The binder covered a patch of loops, strand and short helical turns, much of it glycine, proline and histidine, on the ferredoxin subunit of a non-heme iron oxygenase from Variovorax.

The target sequence: MTVRLCQWSDVLEGIPLRVVGPRSRQLAVFRVGEEVYVTEAACTHGRAWLTEGGQQGHHVHCPLHGGVFDVRTGASVSPPCTVALRTYRARVEAGFVNLAAEPTETR

The starting design, an 80-residue minibinder: GSEEYKKYRRAARMFERMAEFYASELAELYDEYNDLDGDDDDDAARRRRTIRRQYRRYLRYKRGFLRQYRRARRILRRLA

The two are predicted to dock like this:
């Protein structure tokens, strides 16, 4: 089962889109060409939305302190690196961005 | 305004703010670099190299956001 997040046509190259995901989580959707990436929208090192910053290719810039994250992996680009963003598997199907099942948590 | 127009207007503001953020950071890096007074010790040389690398990185970021800003402004003119 997939979760429908938004219309693909609403996601523009280089312009992150904030959406509400499962359990009312705030998620960020990124477009790079025909690729789609989804992360948590909140910056991990400050009180800011990444969707209020900017995107250059696979890198999103936090508007508070200029933290940069790779949207493919969630990894911080800045050394010494800090907490990575949580990422979610997503793909475009039938004109919509669909989220796969949430990442499995170990118990 | 259309939803598309509003989307690009918001994006243009975001790109401008990010370019301004990096412009401010570049000014601070320039001041830090100049504060090293041409000291010749290894620590000063290493710090100057680090500052130069960060300066180049931030300049690339600023220029990228300015390009995105100018593109968004052109789109807004077509939509107006």
């Amino acid at each position: 089962m997939t979760v429908r997040l938004c219309q693909w046509s609403d996601v523009l190259e280089g312009i992150p889109l904030r959406v509400v995901g499962p359990r009312s989580r705030q998620l960020a959707v990124f477009r790079v060409g025909e690729e789609v990436y989804v992360t948590e929208a909140a910056c991990t090192h400050g009180r800011a939305w990444l969707t209020e910053g900017g995107q250059q290719g696979h890198h999103v810039h936090c508007p508070l302190h200029g933290g940069v994250f790779d949207v493919r992996t969630g990894a911080s680009v800045s050394p010494p690196c800090t907490v990575a963003l949580r990422t979610y598997r997503a793909r475009v199907e039938a004109g919509f961005v669909n989220l796969a099942a949430e990442p499995t948590e170990t118990r | 305004g259309s939803e598309e127009y509003k989307k690009y207007r918001r994006a243009a503001r975001m790109f401008e703010r990010m370019a301004e953020f990096y412009a401010s950071e570049l000014a601070e890096l320039y001041d830090e670099y100049n504060d090293l007074d041409g000291d010749d010790d290894d620590d000063a040389a290493r710090r100057r190299r680090t500052i130069r690398r960060q300066y180049r990185r931030y300049l690339r970021y600023k220029r990228g956001f300015l390009r995105q800003y100018r593109r968004a402004r052109r789109i807004l003119r077509r939509l107006a």

Two binder helices met this surface, the first running from target D10 past E52 to H65, the second lying near target Q56 and H61. Every edit was made to the binder, on the best design so far, called the incumbent. All structures and outcomes here were computed, and none was confirmed by experiment.

## Round 1: positions 11 and 22

With A11→L and Y22→F, both in the first helix, predicted affinity fell sharply. A11 had rested against target I15, and Y22 had hydrogen-bonded to target H61. The variant could not be placed reliably, so crowding by leucine and loss of the tyrosine hydroxyl both remained possible causes.

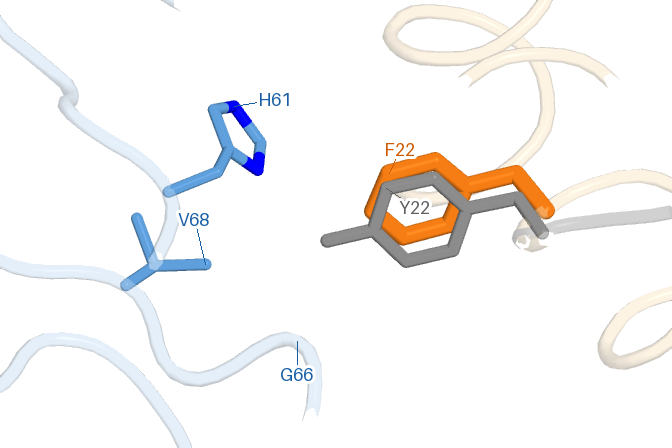
Binder Y22→F near target H61, G66 and V68, with the old side chain gray, the new one orange and the target blue. Dashes in these pictures mark polar contacts in a single prediction; a bond that most other predictions lack is treated as absent in the text.

## Round 2: positions 22 and 65

Y22→R and F65→L also brought a large fall in predicted affinity, leaving no trustworthy model of the complex. Both original rings had leaned on target H61, with F65 reaching from the second helix to cover target G54 and Q56 too. That histidine may favor aromatic neighbors.

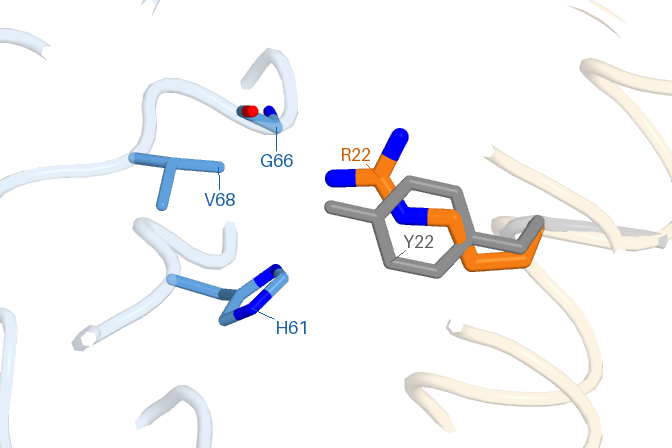
Binder Y22→R, overlaid on the earlier pose, near target H61, G66 and V68.

## Round 3: positions 14 and 15

Predicted affinity rose with M14→I and F15→Y, and this variant became the incumbent. Isoleucine kept methionine's contact with target E52 and added G53. Where phenylalanine had only grazed the target, tyrosine hydrogen-bonded to the backbone of target G14, plausibly through its added hydroxyl. Binder R10 and R17 also gained backbone hydrogen bonds to target T51 and E52, respectively. Neither edit could claim the credit alone.

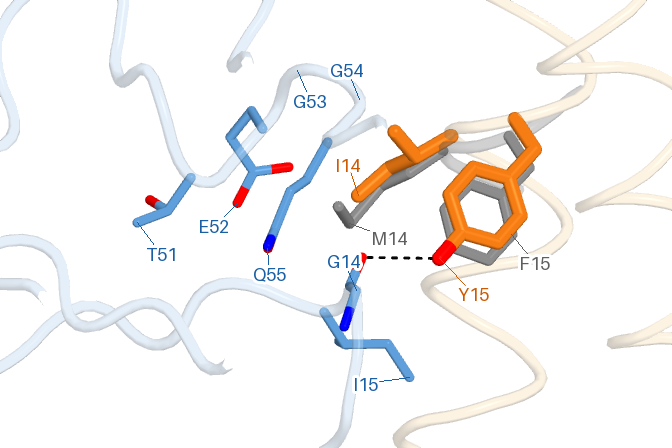
Binder M14→I and F15→Y near target G14, I15 and T51 through Q55.

## Round 4: positions 10 and 21

R10→E and F21→Y sent predicted affinity steeply down, and no dependable pose emerged. Besides its bond to target T51, R10 had formed a salt bridge with target E52, which a glutamate would probably repel. F21 had lain against target H65 and G66; the effect of adding a hydroxyl there could not be separated.

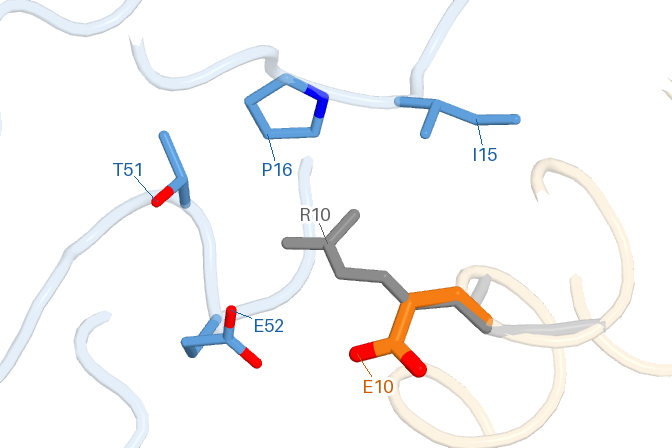
Binder R10→E, overlaid on the earlier pose, near target I15, P16, T51 and E52.

## Round 5: positions 15 and 65

Y15→Q with F65→L lowered predicted affinity. Glutamine can form hydrogen bonds, but it lost the one to target G14 and found no lasting partner, perhaps for lack of reach. Leucine retained target Q56 and H61 but gave up G54. A new contact between binder M18 and target H61 did not compensate.

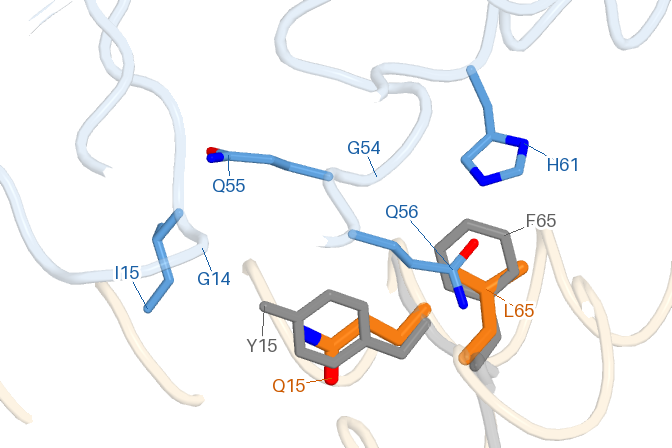
Binder F65→L and Y15→Q near target G14, I15, G54, Q56 and H61.

## Round 6: positions 21 and 61

Predicted affinity fell after F21→H and Y61→S. Histidine kept the old contacts and added a hydrogen bond to the backbone of target G66. Serine, in the second helix, still bonded to target Q56 through its own backbone but lost the ring's contacts with target H61 and V68. That lost packing may have outweighed the new bond.

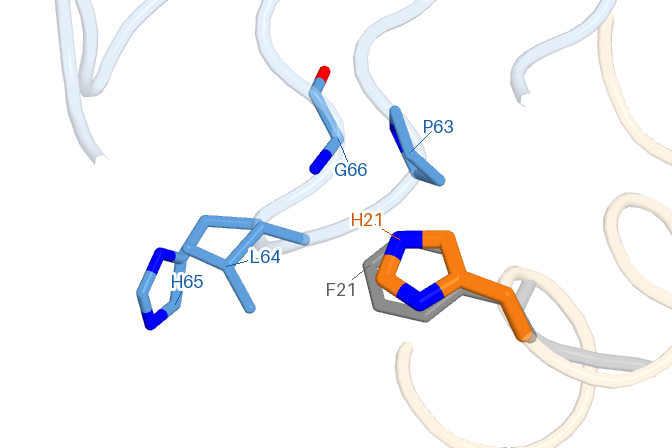
Binder F21→H near target P63, L64, H65 and G66.

## Round 7: positions 7 and 10

K7→F and R10→K produced a large drop in predicted affinity. Phenylalanine still touched target L12 but lost lysine's salt bridge and hydrogen bond to target D10. K10, although positive, only brushed target E52 and no longer bonded to T51, suggesting that arginine's longer, forked side chain mattered. Binder R17 and Y22 also lost bonds to the target backbone.

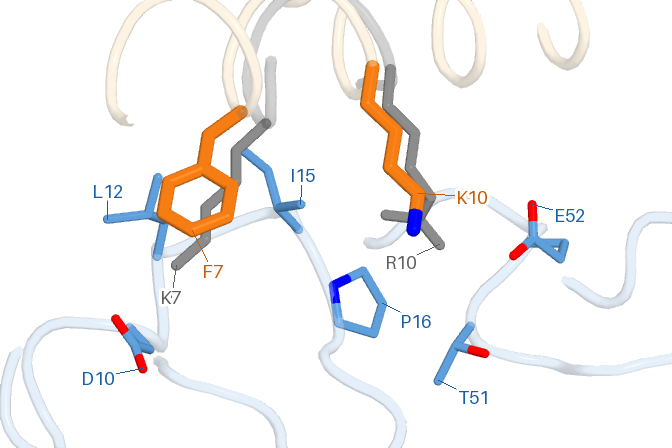
Binder K7→F and R10→K near target D10, L12, T51 and E52.

## Round 8: positions 61 and 65

Under Y61→F and F65→A, predicted affinity declined. F61 held target Q56 and H61 but lost V68, while alanine kept only a faint touch on Q56. Binder M18 also left target P63. Despite gains elsewhere along the first helix, shrinking these side chains probably left the surface around target H61 poorly covered.

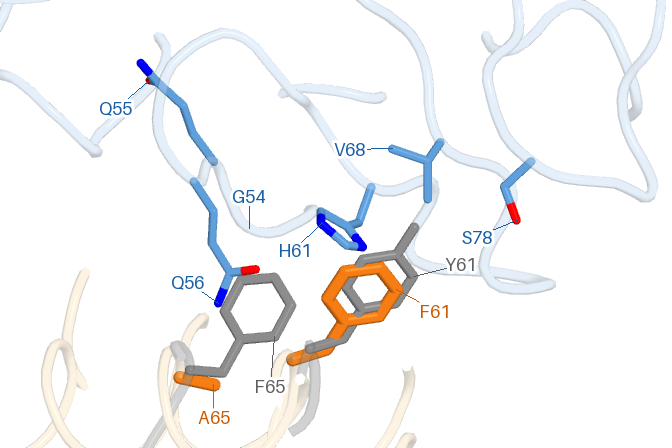
Binder Y61→F and F65→A near target G54, Q56, H61 and V68.

## Round 9: positions 10 and 14

R10→S with I14→Y cut predicted affinity severely, and the binder's placement became uncertain. Serine lacked the charge and length with which arginine had engaged target T51 and E52. Tyrosine may also have been too bulky for isoleucine's place against target E52 and G53.

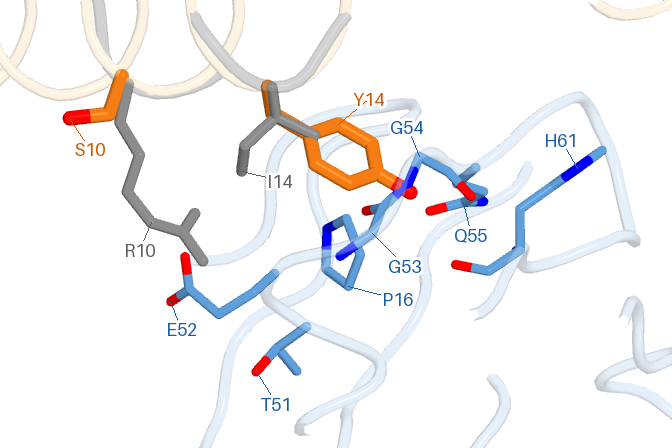
Binder I14→Y and R10→S, overlaid on the earlier pose, near target P16 and T51 through Q55.

## Round 10: positions 7 and 10

Predicted affinity plunged with K7→E and R10→Q. E7 stayed against target L12 but lost the bonds to D10, now facing it with a like charge. Neutral Q10 made no persistent contact. As in round 7, both links to the target's acidic residues vanished together, leaving their separate worth unknown.

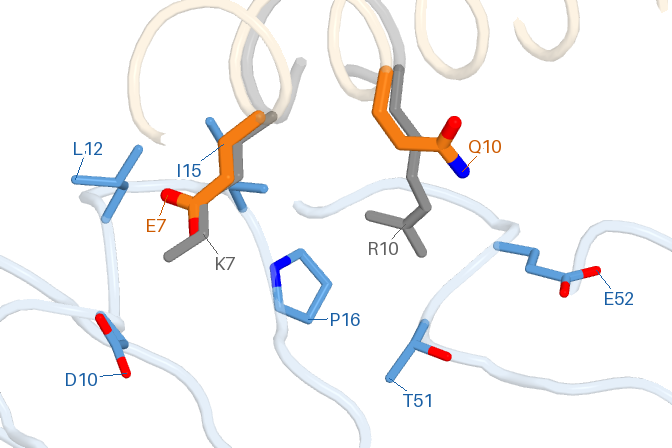
Binder K7→E and R10→Q near target D10, L12, T51 and E52.

## Round 11: positions 57 and 65

R57→Y and F65→T, both in the second helix, caused a steep fall in predicted affinity and gave no credible pose. R57 had only skimmed target S78 and P79, whereas F65 had covered target G54, Q56 and H61. Replacing that broad ring with a small polar side chain seemed the likelier cause.

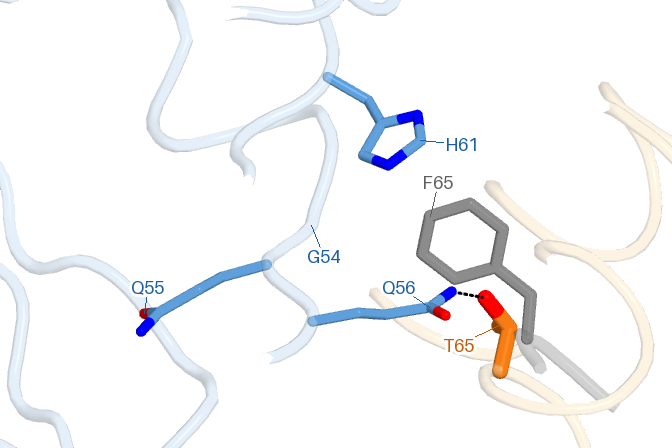
Binder F65→T near target G54, Q55, Q56 and H61.

## Round 12: positions 10 and 17

After R10→G and R17→Q, predicted affinity was far lower, with no reliable structure to inspect. Both arginines had engaged target E52, R10 at its side chain and R17 at its backbone. The edits removed the positive charge there, and glycine may also have loosened the helix.

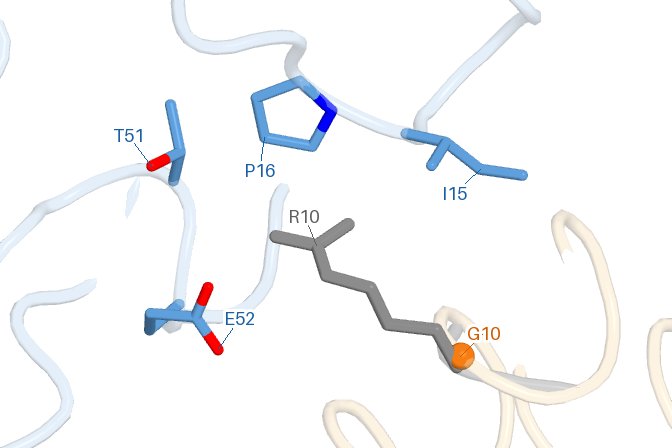
Binder R10→G, overlaid on the earlier pose, near target I15, P16, T51 and E52.

## Round 13: positions 14 and 22

I14→H and Y22→H drove predicted affinity down a long way. H14 kept target E52 but lost G53. H22, shorter than tyrosine, scarcely reached target H61 and lost the hydrogen bonds to it and to the backbone of target G66. Binder R10 also released target T51, suggesting a wider disturbance along the helix.

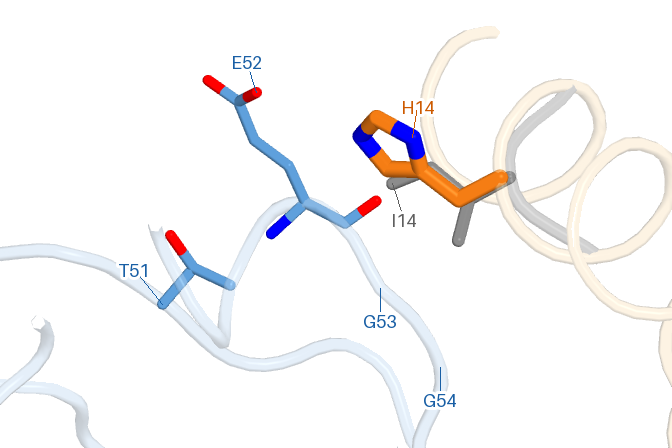
Binder I14→H near target T51, E52, G53 and G54.

## Round 14: positions 17 and 21

With R17→Y and F21→V, predicted affinity rose, and the variant replaced the incumbent. Position 17 traded its bond to target E52 for one to the backbone of target P63, and also lay against that proline, a good partner for an aromatic ring. Valine kept target H65 but not G66, and perhaps made room for the tyrosine one turn away.

Binder I14, Y15 and M18 gained contacts with target I15, G14 and H61, respectively. Binder K7 and Y22 lost their bonds to the target backbone and Y8 left target I15, so those contacts appeared dispensable.

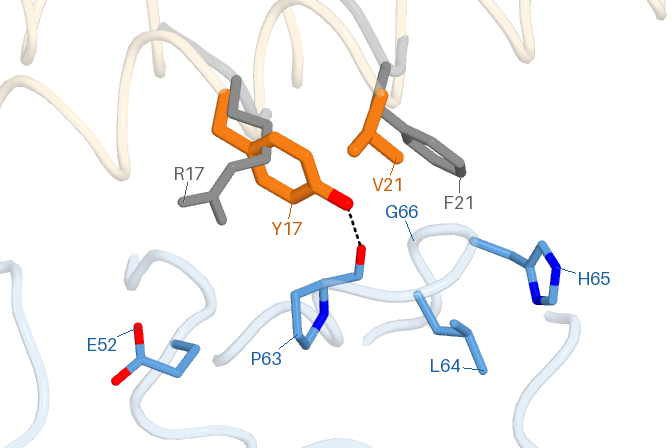
Binder F21→V and R17→Y near target E52 and P63 through G66.

## Round 15: positions 21 and 37

V21→H and D37→E reduced predicted affinity. Histidine gave up valine's contact with target H65 and only grazed L64 and G66, while packing by binder I14, Y15 and Y22 thinned. Position 37, in a binder loop, had no stable target contact either way, making histidine the likelier cause.

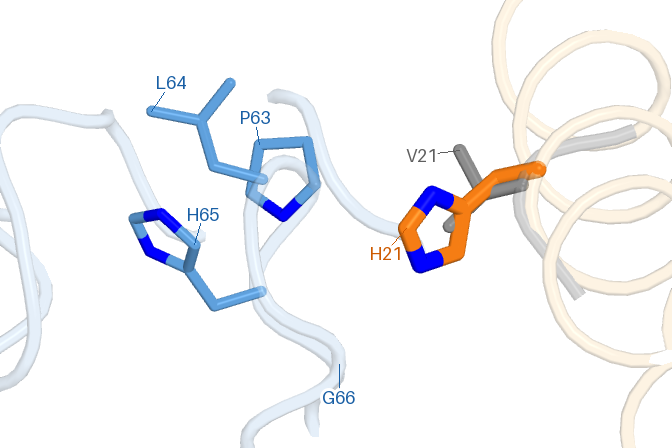
Binder V21→H near target P63, L64, H65 and G66.

## Round 16: positions 54 and 65

Predicted affinity fell heavily with Q54→W and F65→T. Tryptophan exchanged a hydrogen bond to target S78 for contact with P79. Threonine hydrogen-bonded to target Q56 but abandoned G54 and H61, and binder M18 lost H61 too. New polar bonds, including one from binder R57 to the backbone of target V77, apparently could not offset these losses.

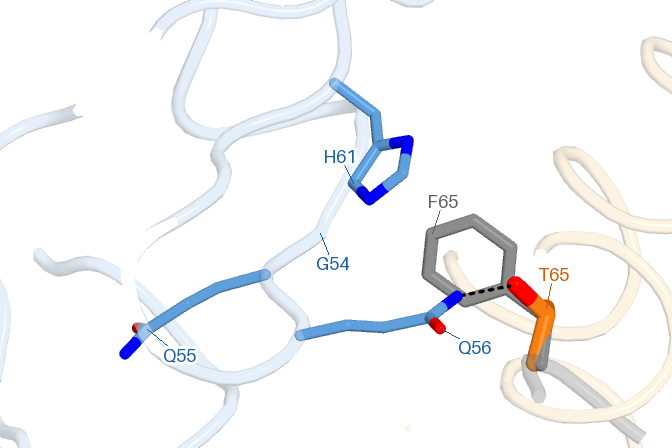
Binder F65→T near target G54, Q55, Q56 and H61.

## What the target wanted

The best design came from round 14 and carried M14→I, F15→Y, R17→Y and F21→V. Its predicted affinity stood far above the start's, with a confidently modelled interface.

The final sequence: GSEEYKKYRRAARIYEYMAEVYASELAELYDEYNDLDGDDDDDAARRRRTIRRQYRRYLRYKRGFLRQYRRARRILRRLA

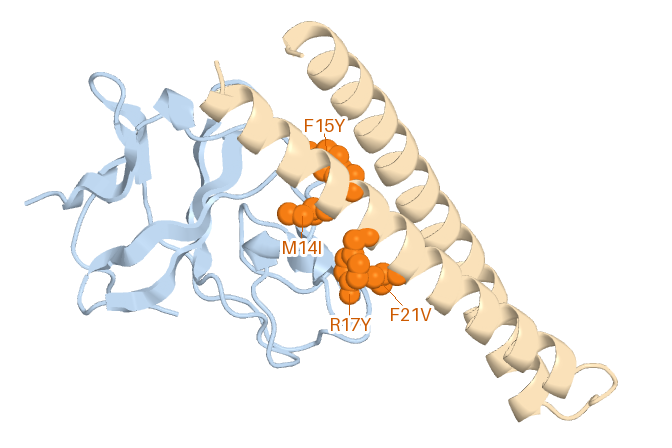
The final complex, with the target pale blue, the binder pale orange and side chains that differ from the start as orange spheres.

Because edits came in pairs, preferences at single positions remained inferences. The predictions favored positive residues facing the target's acids: K7 at target D10, and arginine specifically at position 10, by target T51 and E52. They also favored aromatic cover around target H61, from binder Y22, Y61 and F65, with M18 alongside.

Tyrosines at binder positions 15 and 17 suited the exposed backbone of target G14 and P63. Compact nonpolar side chains suited position 14, against target G53, and position 21, against target H65, at least alongside Y17.

The predictions argued against replacing R10, even with lysine, putting rings at position 14 or histidine at 21, and shrinking the aromatics around target H61, even in exchange for a new hydrogen bond.